Tuning an antibody against the BAZ1A bromodomain

The target is the bromodomain of human BAZ1A, a chromatin-remodelling protein also called ACF1. The site is mostly loops, with a few residues from the adjoining helices.

Target sequence: GGVHELSAFEQLVVELVRHDDSWPFLKLVSKIQVPDYYDIIKKPIALNIIREKVNKCEYKLASEFIDDIELMFSNCFEYNPRNTSEAKAGTRLQAFFHIQAQKL

Starting antibody Fv: VH: QVQLVESGGGVVQPGRSLRLSCAASGFTFSSYAMHWVRQAPGKGLEWVAVISYSGSDKYSVDSVKGRFTISRDNSKNTLFLQMNSLRAEDTAVYYCARIPYYSRGTYFDPWGQGTTVTVSS VL: QSVLTQPPSVSAAPGQKVTISCSGSSSNIGNEYVSWYQQLPGTAPKLLIYDNNKRPSGIPDRFSGSKSGTSTTLGITGLQTGDEADYYCGTWDDSLSGYVFGGGTKLTVL

In silico complex, binder last:
Amino acid sequence: GGVHELSAFEQLVVELVRHDDSWPFLKLVSKIQVPDYYDIIKKPIALNIIREKVNKCEYKLASEFIDDIELMFSNCFEYNPRNTSEAKAGTRLQAFFHIQAQKL
Amino acid sequence: QVQLVESGGGVVQPGRSLRLSCAASGFTFSSYAMHWVRQAPGKGLEWVAVISYSGSDKYSVDSVKGRFTISRDNSKNTLFLQMNSLRAEDTAVYYCARIPYYSRGTYFDPWGQGTTVTVSS
Amino acid sequence: QSVLTQPPSVSAAPGQKVTISCSGSSSNIGNEYVSWYQQLPGTAPKLLIYDNNKRPSGIPDRFSGSKSGTSTTLGITGLQTGDEADYYCGTWDDSLSGYVFGGGTKLTVL
């Protein structure tokens, strides 16, 4: 239901943020640091934005929350080649997310 | 095999202009953001500017904003730094440098050999 | 007054080990990957360490990097006279929206 589901979203986001492999996903990529990022990634999203959306009750369905998390990983794999530190972190964090999401 | 070669340095008076060039080879130049980093005599490294792979986005450190313009010509594999209104504190060796495509922009590899700019009266 | 603080010099004998520290803050080292550069006299900087502790191809394993909190350390074992150089840490700084380097450490091999 509503209140319990929103609490579960918050708990899951907190667990993702605490994970050692969260570092590429904590905040939006800086355009100055990575000038070509936004030429390639058209729907940017990061954990801080997802957490804010949970806090503001902007997710009406669990599928919307899950879609934003999966978009975050999809962006990582689209921008970063498979052998980069960023893509490897994304793979491990996504696997962790899938385990945690079973609790939803 | 991957090379960056700077040119265009020299001795100029304050208030004058210079245009630096960096010729790139051994990699697909148009796929990389490119940077200028400088080093004053006996001092450390200072990041100066970056340009996106297409040339559409440019950023520079506050101390050179309005005076220096970074640009590129991807058809000639060349990076440029137009330096106007030069000051004594701009005296440095200027390096062009690449951040590898697969990085979140946290390290420079490779670096050019540098070109020396001396601003003195 | 570098954003990242390094000792100005270190020295050790051939064959020995030395460490070079680099201190920053949460706006840089604390939340970003760090890199280390070697600058031999009269030459351009060369990448030694990236992503905190990784070596590019061609860098021998006697060079190592580590990061803890807001500090990073370059370790060099089996010192050789050819290691005499200036060493710089570098990273991205969020608050300045730019790349920052340490002031450099001159290594003397005696």

Antibody residues are marked HC (heavy chain) or LC (light chain), and unmarked residues belong to the target. Numbering runs sequentially along each chain. All structures and binding effects here are computed predictions, with no experimental measurements behind them.

1. HC S54R with LC D51E/G90A gives slightly higher predicted affinity. HC R54, in CDR-H2, grazes the acidic D39, where serine had no steady contact. LC E51 keeps the hydrogen bond to S85, and LC position 90 stays out of contact. The mutations cannot be credited separately, and all three are carried forward.

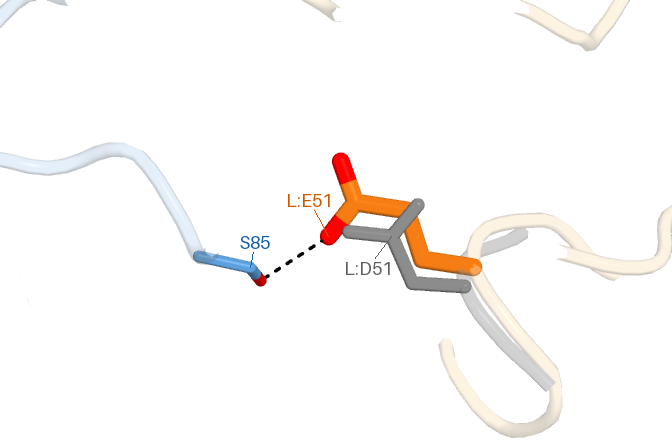
LC D51E beside S85, with the old side chain gray, the new one orange and target residues blue. Throughout, dashed lines are the polar contacts of just the one model drawn; the text goes by what most predictions agree on, which may be fewer bonds.

2. HC R54E/R104L is predicted to destabilize the complex relative to the best design so far. HC R104, in CDR-H3, hydrogen-bonds to the P24 backbone and rests against P24, V29 and E86. Leucine keeps only the E86 packing and adds a backbone bond to Q33, while HC E54 loses touch with D39. The arginine's long, polar reach may be what is missed.

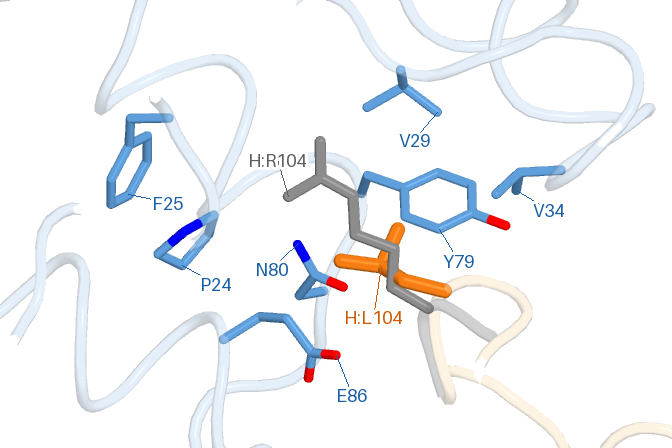
HC R104L among target residues including P24, V29 and E86.

3. HC Y101S leaves predicted affinity about the same and is not kept. The tyrosine's packing against D36 gives way to a backbone hydrogen bond to Y79, suggesting that this CDR-H3 ring is dispensable.

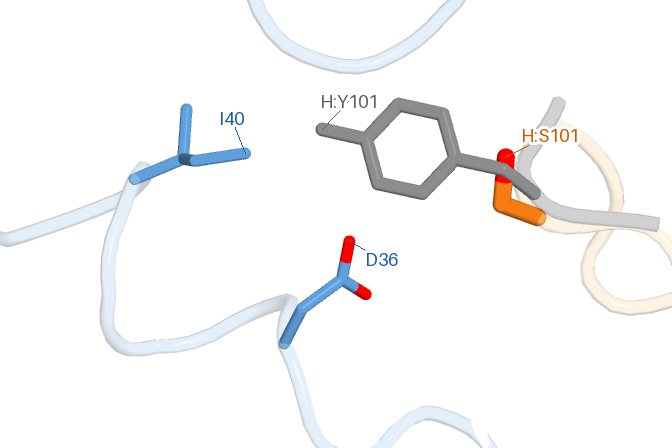
HC Y101S with target D36 and I40.

4. For HC V50I/R54S/I99Y, the predicted effect is probably negative. HC I50 presses more closely on P35, HC S54 still grazes D39, and HC Y99 brushes Q33 and V34, where isoleucine had no steady contact. But HC A33 loses P35 and HC R104 loses its backbone bond to E86, so the added bulk may displace neighbouring loops.

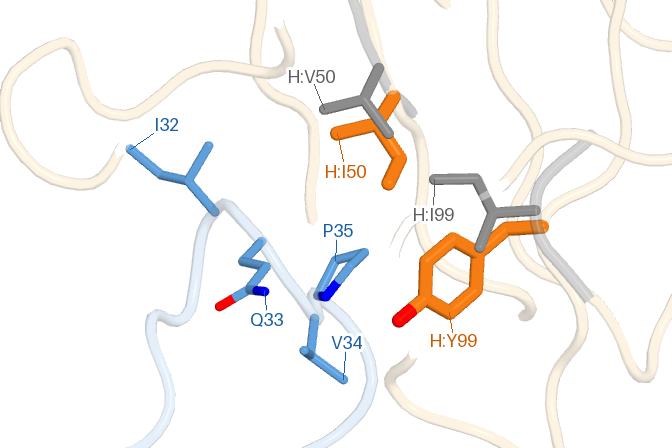
HC V50I/I99Y with target I32, Q33, V34 and P35.

5. HC V50I/R54E has a neutral predicted effect and is set aside. Isoleucine turns valine's light touch on I32 and P35 into firmer packing against P35, while HC E54 puts a negative charge near D39. These effects may cancel, or both may be small.

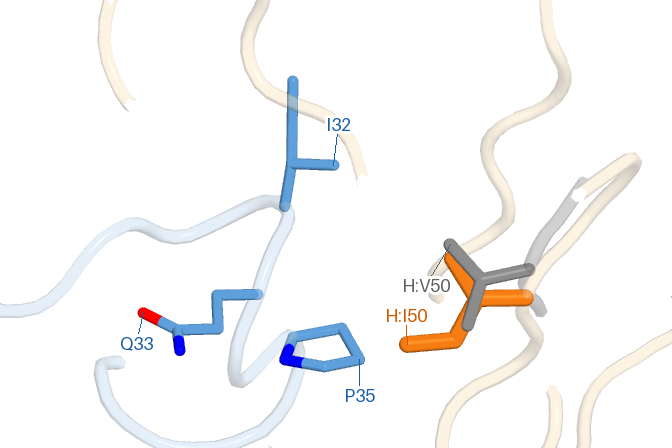
HC V50I with target I32, Q33 and P35.

6. LC Y33F is predicted to stabilize the complex and joins the best design so far. This CDR-L1 ring still lies against W23 and now meets S85 too. Only a hydroxyl has been removed, so a plain aromatic ring seems to fit better here, perhaps because there is no polar group to strip of water.

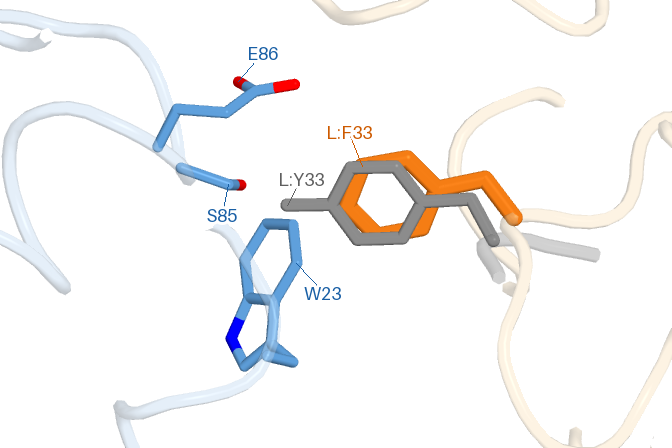
LC Y33F with target W23, S85 and E86.

7. With HC Y102Q, predicted affinity is essentially unchanged, so tyrosine stays. Glutamine replaces faint contacts with Y79, N80 and P81 by packing against Y79 and bonding to it through its own backbone. The loss of the LC D94 salt bridge to K27 and the LC F33 contact with S85 may offset that gain.

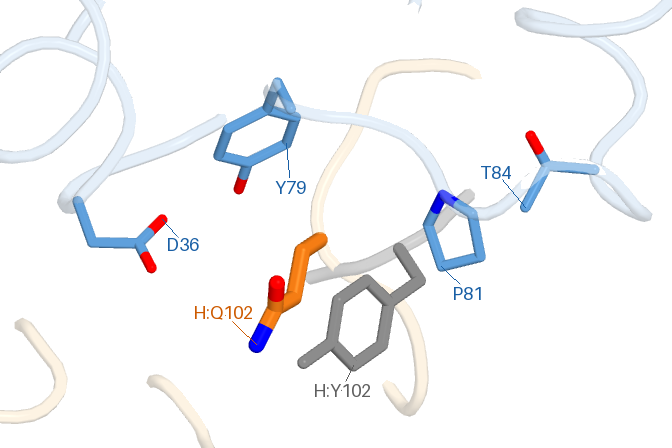
HC Y102Q with target D36, Y79, P81 and T84.

8. HC R54E/S56R with LC F33Y lowers predicted affinity. HC position 54 shifts its light contact from D39 to D36, HC R56 forms a new salt bridge to D39, and LC Y33 adds a hydrogen bond to S85. These attractive-looking contacts do not explain the result, though undoing variant 6 plausibly contributes.

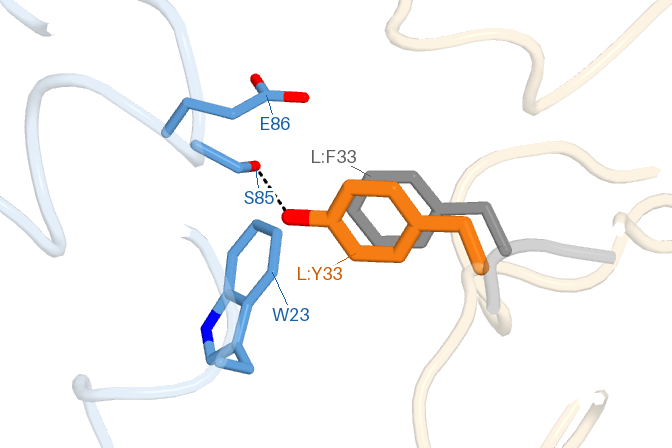
LC F33Y with target W23, S85 and E86.

9. The predicted effect of HC R54E/Y102F with LC F33Y is strongly negative. HC F102 settles against P81, which tyrosine only skimmed, but HC E54 leaves D39 and LC Y33 keeps W23 while losing S85. The size of the drop cannot be pinned on one mutation.

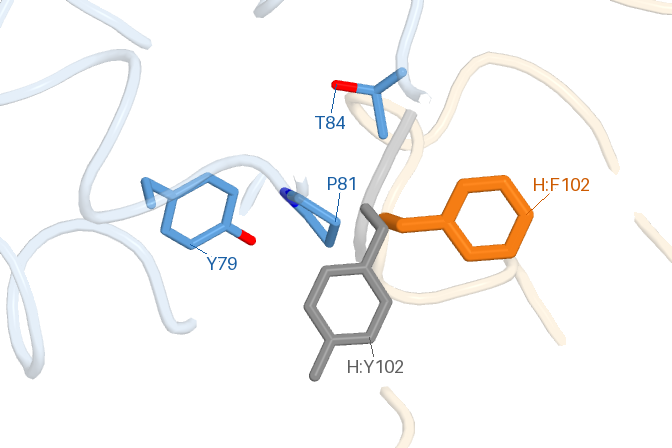
HC Y102F with target Y79, P81 and T84.

10. HC R54E/Y102W with LC F33Y gives much lower predicted affinity. Tryptophan covers P81 and T84, and LC Y33 retains both packing partners, but HC E54 sits near D39 and LC E51 near E86, pairing like charges. Variants 8 to 10 share two mutations, and the larger drops come with phenylalanine or tryptophan at HC position 102, hinting that more hydrophobic rings suit it poorly.

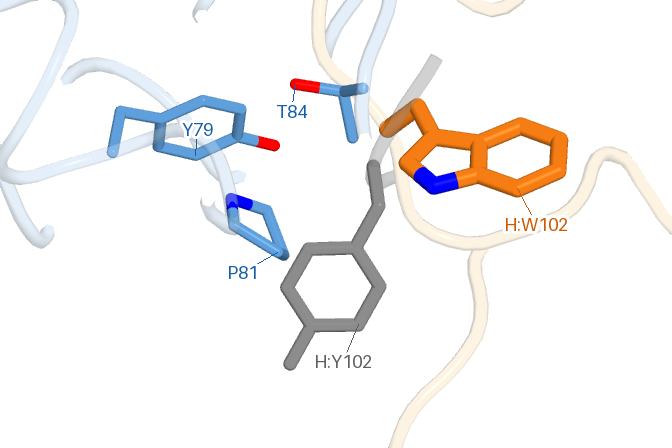
HC Y102W with target Y79, P81 and T84.

11. HC I99K/Y101S with LC G98A makes no appreciable difference to predicted affinity and is not kept. None of these positions had a steady contact before. Now HC K99 brushes Q33 and HC S101 brushes Y79 and P81, while elsewhere HC D57 loses its salt bridge to K31.

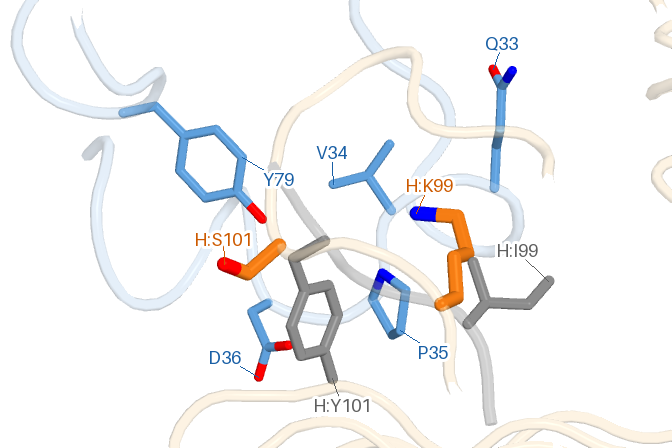
HC I99K/Y101S with target residues including Q33, D36 and Y79.

12. HC Y101S with LC G98A is predicted to stabilize the complex slightly, and both are carried forward. Neither position holds a steady target contact before or after, so the contacts offer no explanation. Variant 11 differs only by HC I99K, suggesting that the lysine erases this small gain.

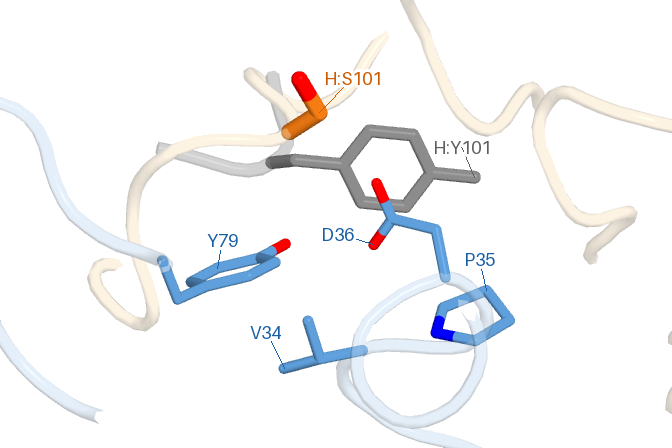
HC Y101S with target V34, P35, D36 and Y79.

13. HC R54S with LC E32H has a negative predicted effect. LC E32 hydrogen-bonds to Q33, whereas histidine merely grazes it, and HC position 54 trades a faint contact with D39 for one with D36. A carboxylate is a good acceptor for a glutamine amide, so that lost bond is a plausible cause, though it is not tested alone.

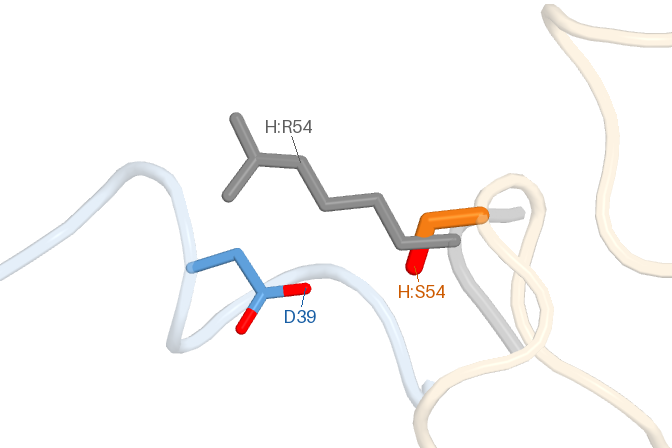
HC R54S with target D39.

14. For HC S103R/R104S, predicted affinity is lower. Moving the arginine one place back turns a faint E86 contact at HC position 103 into a bond to the P24 backbone and packing against P24, V29, V34 and E86. HC S104 gives up P24 but engages W23 and E86. However, LC F33 and LC K54 both lose S85, so the rearranged loop may come at the light chain's expense.

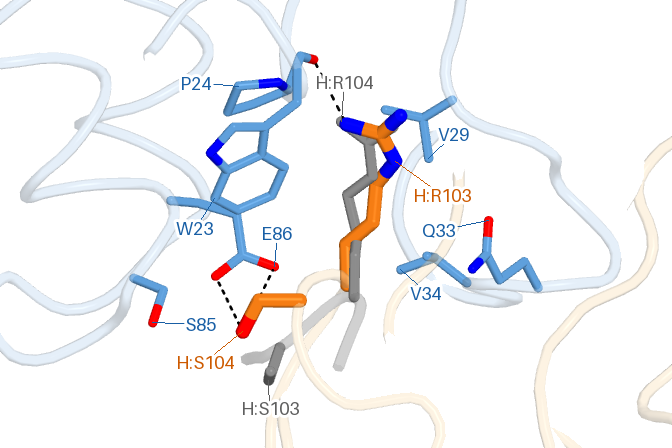
HC S103R/R104S with target residues including W23, P24, V29 and E86.

15. HC R54S/I99K/G105A is predicted to destabilize the complex. HC S54 still grazes D39, and HC K99 and HC A105 gain only marginal contacts with Q33 and E86, respectively. LC K54 loses its hydrogen bond to S85. Replacing a flexible glycine might also strain CDR-H3, but the causes cannot be separated.

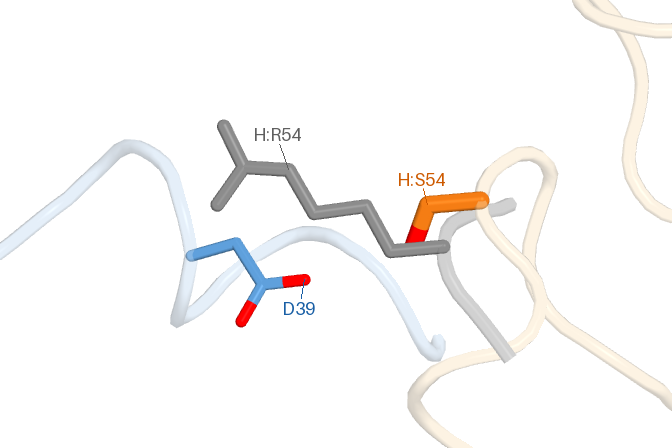
HC R54S beside target D39.

The best design overall is variant 12, which carries HC S54R/Y101S and LC Y33F/D51E/G90A/G98A. Its predicted affinity is much higher than that of the starting antibody, and its interface is modelled with moderate confidence.

Final sequence: VH: QVQLVESGGGVVQPGRSLRLSCAASGFTFSSYAMHWVRQAPGKGLEWVAVISYRGSDKYSVDSVKGRFTISRDNSKNTLFLQMNSLRAEDTAVYYCARIPSYSRGTYFDPWGQGTTVTVSS VL: QSVLTQPPSVSAAPGQKVTISCSGSSSNIGNEFVSWYQQLPGTAPKLLIYENNKRPSGIPDRFSGSKSGTSTTLGITGLQTGDEADYYCATWDDSLSAYVFGGGTKLTVL

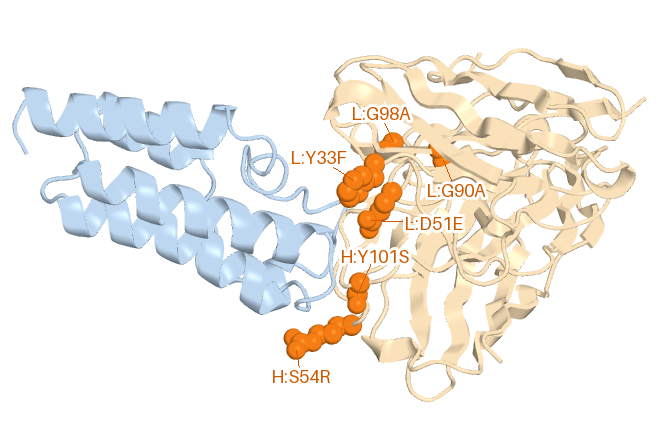
The final complex, with the target pale blue, the antibody pale orange and side chains that differ from the start as orange spheres.

So what does this target want from a binder? The predictions favor a plain aromatic ring at LC position 33 against W23 and S85, the one gain traced to a single mutation. They also favor keeping a long hydrogen-bond donor, HC R104, at the P24 backbone, an acceptor, LC E32, at Q33, and the polar LC E51 and LC K54 at S85.

Around these, the small HC A33 and HC S52 fit against P35, while the aromatic HC Y53, HC Y59 and LC W92 cover D36 and the stretch from K31 to Q33. LC Y99 bonds to the Q33 backbone, and LC D94 pairs with K27. HC position 102, near P81, accepts tyrosine or glutamine. Arginine at HC position 54 is a reasonable neighbour for D39, though its own contribution is uncertain.

The predictions argue against restoring the hydroxyl at LC position 33. With less certainty, since the mutations came in groups, they also disfavor replacing or shifting HC R104, histidine at LC position 32, tyrosine or lysine at HC position 99, and phenylalanine or tryptophan at HC position 102. Several variants add contacts yet lose predicted affinity, so each new contact needs weighing against the ones it disturbs.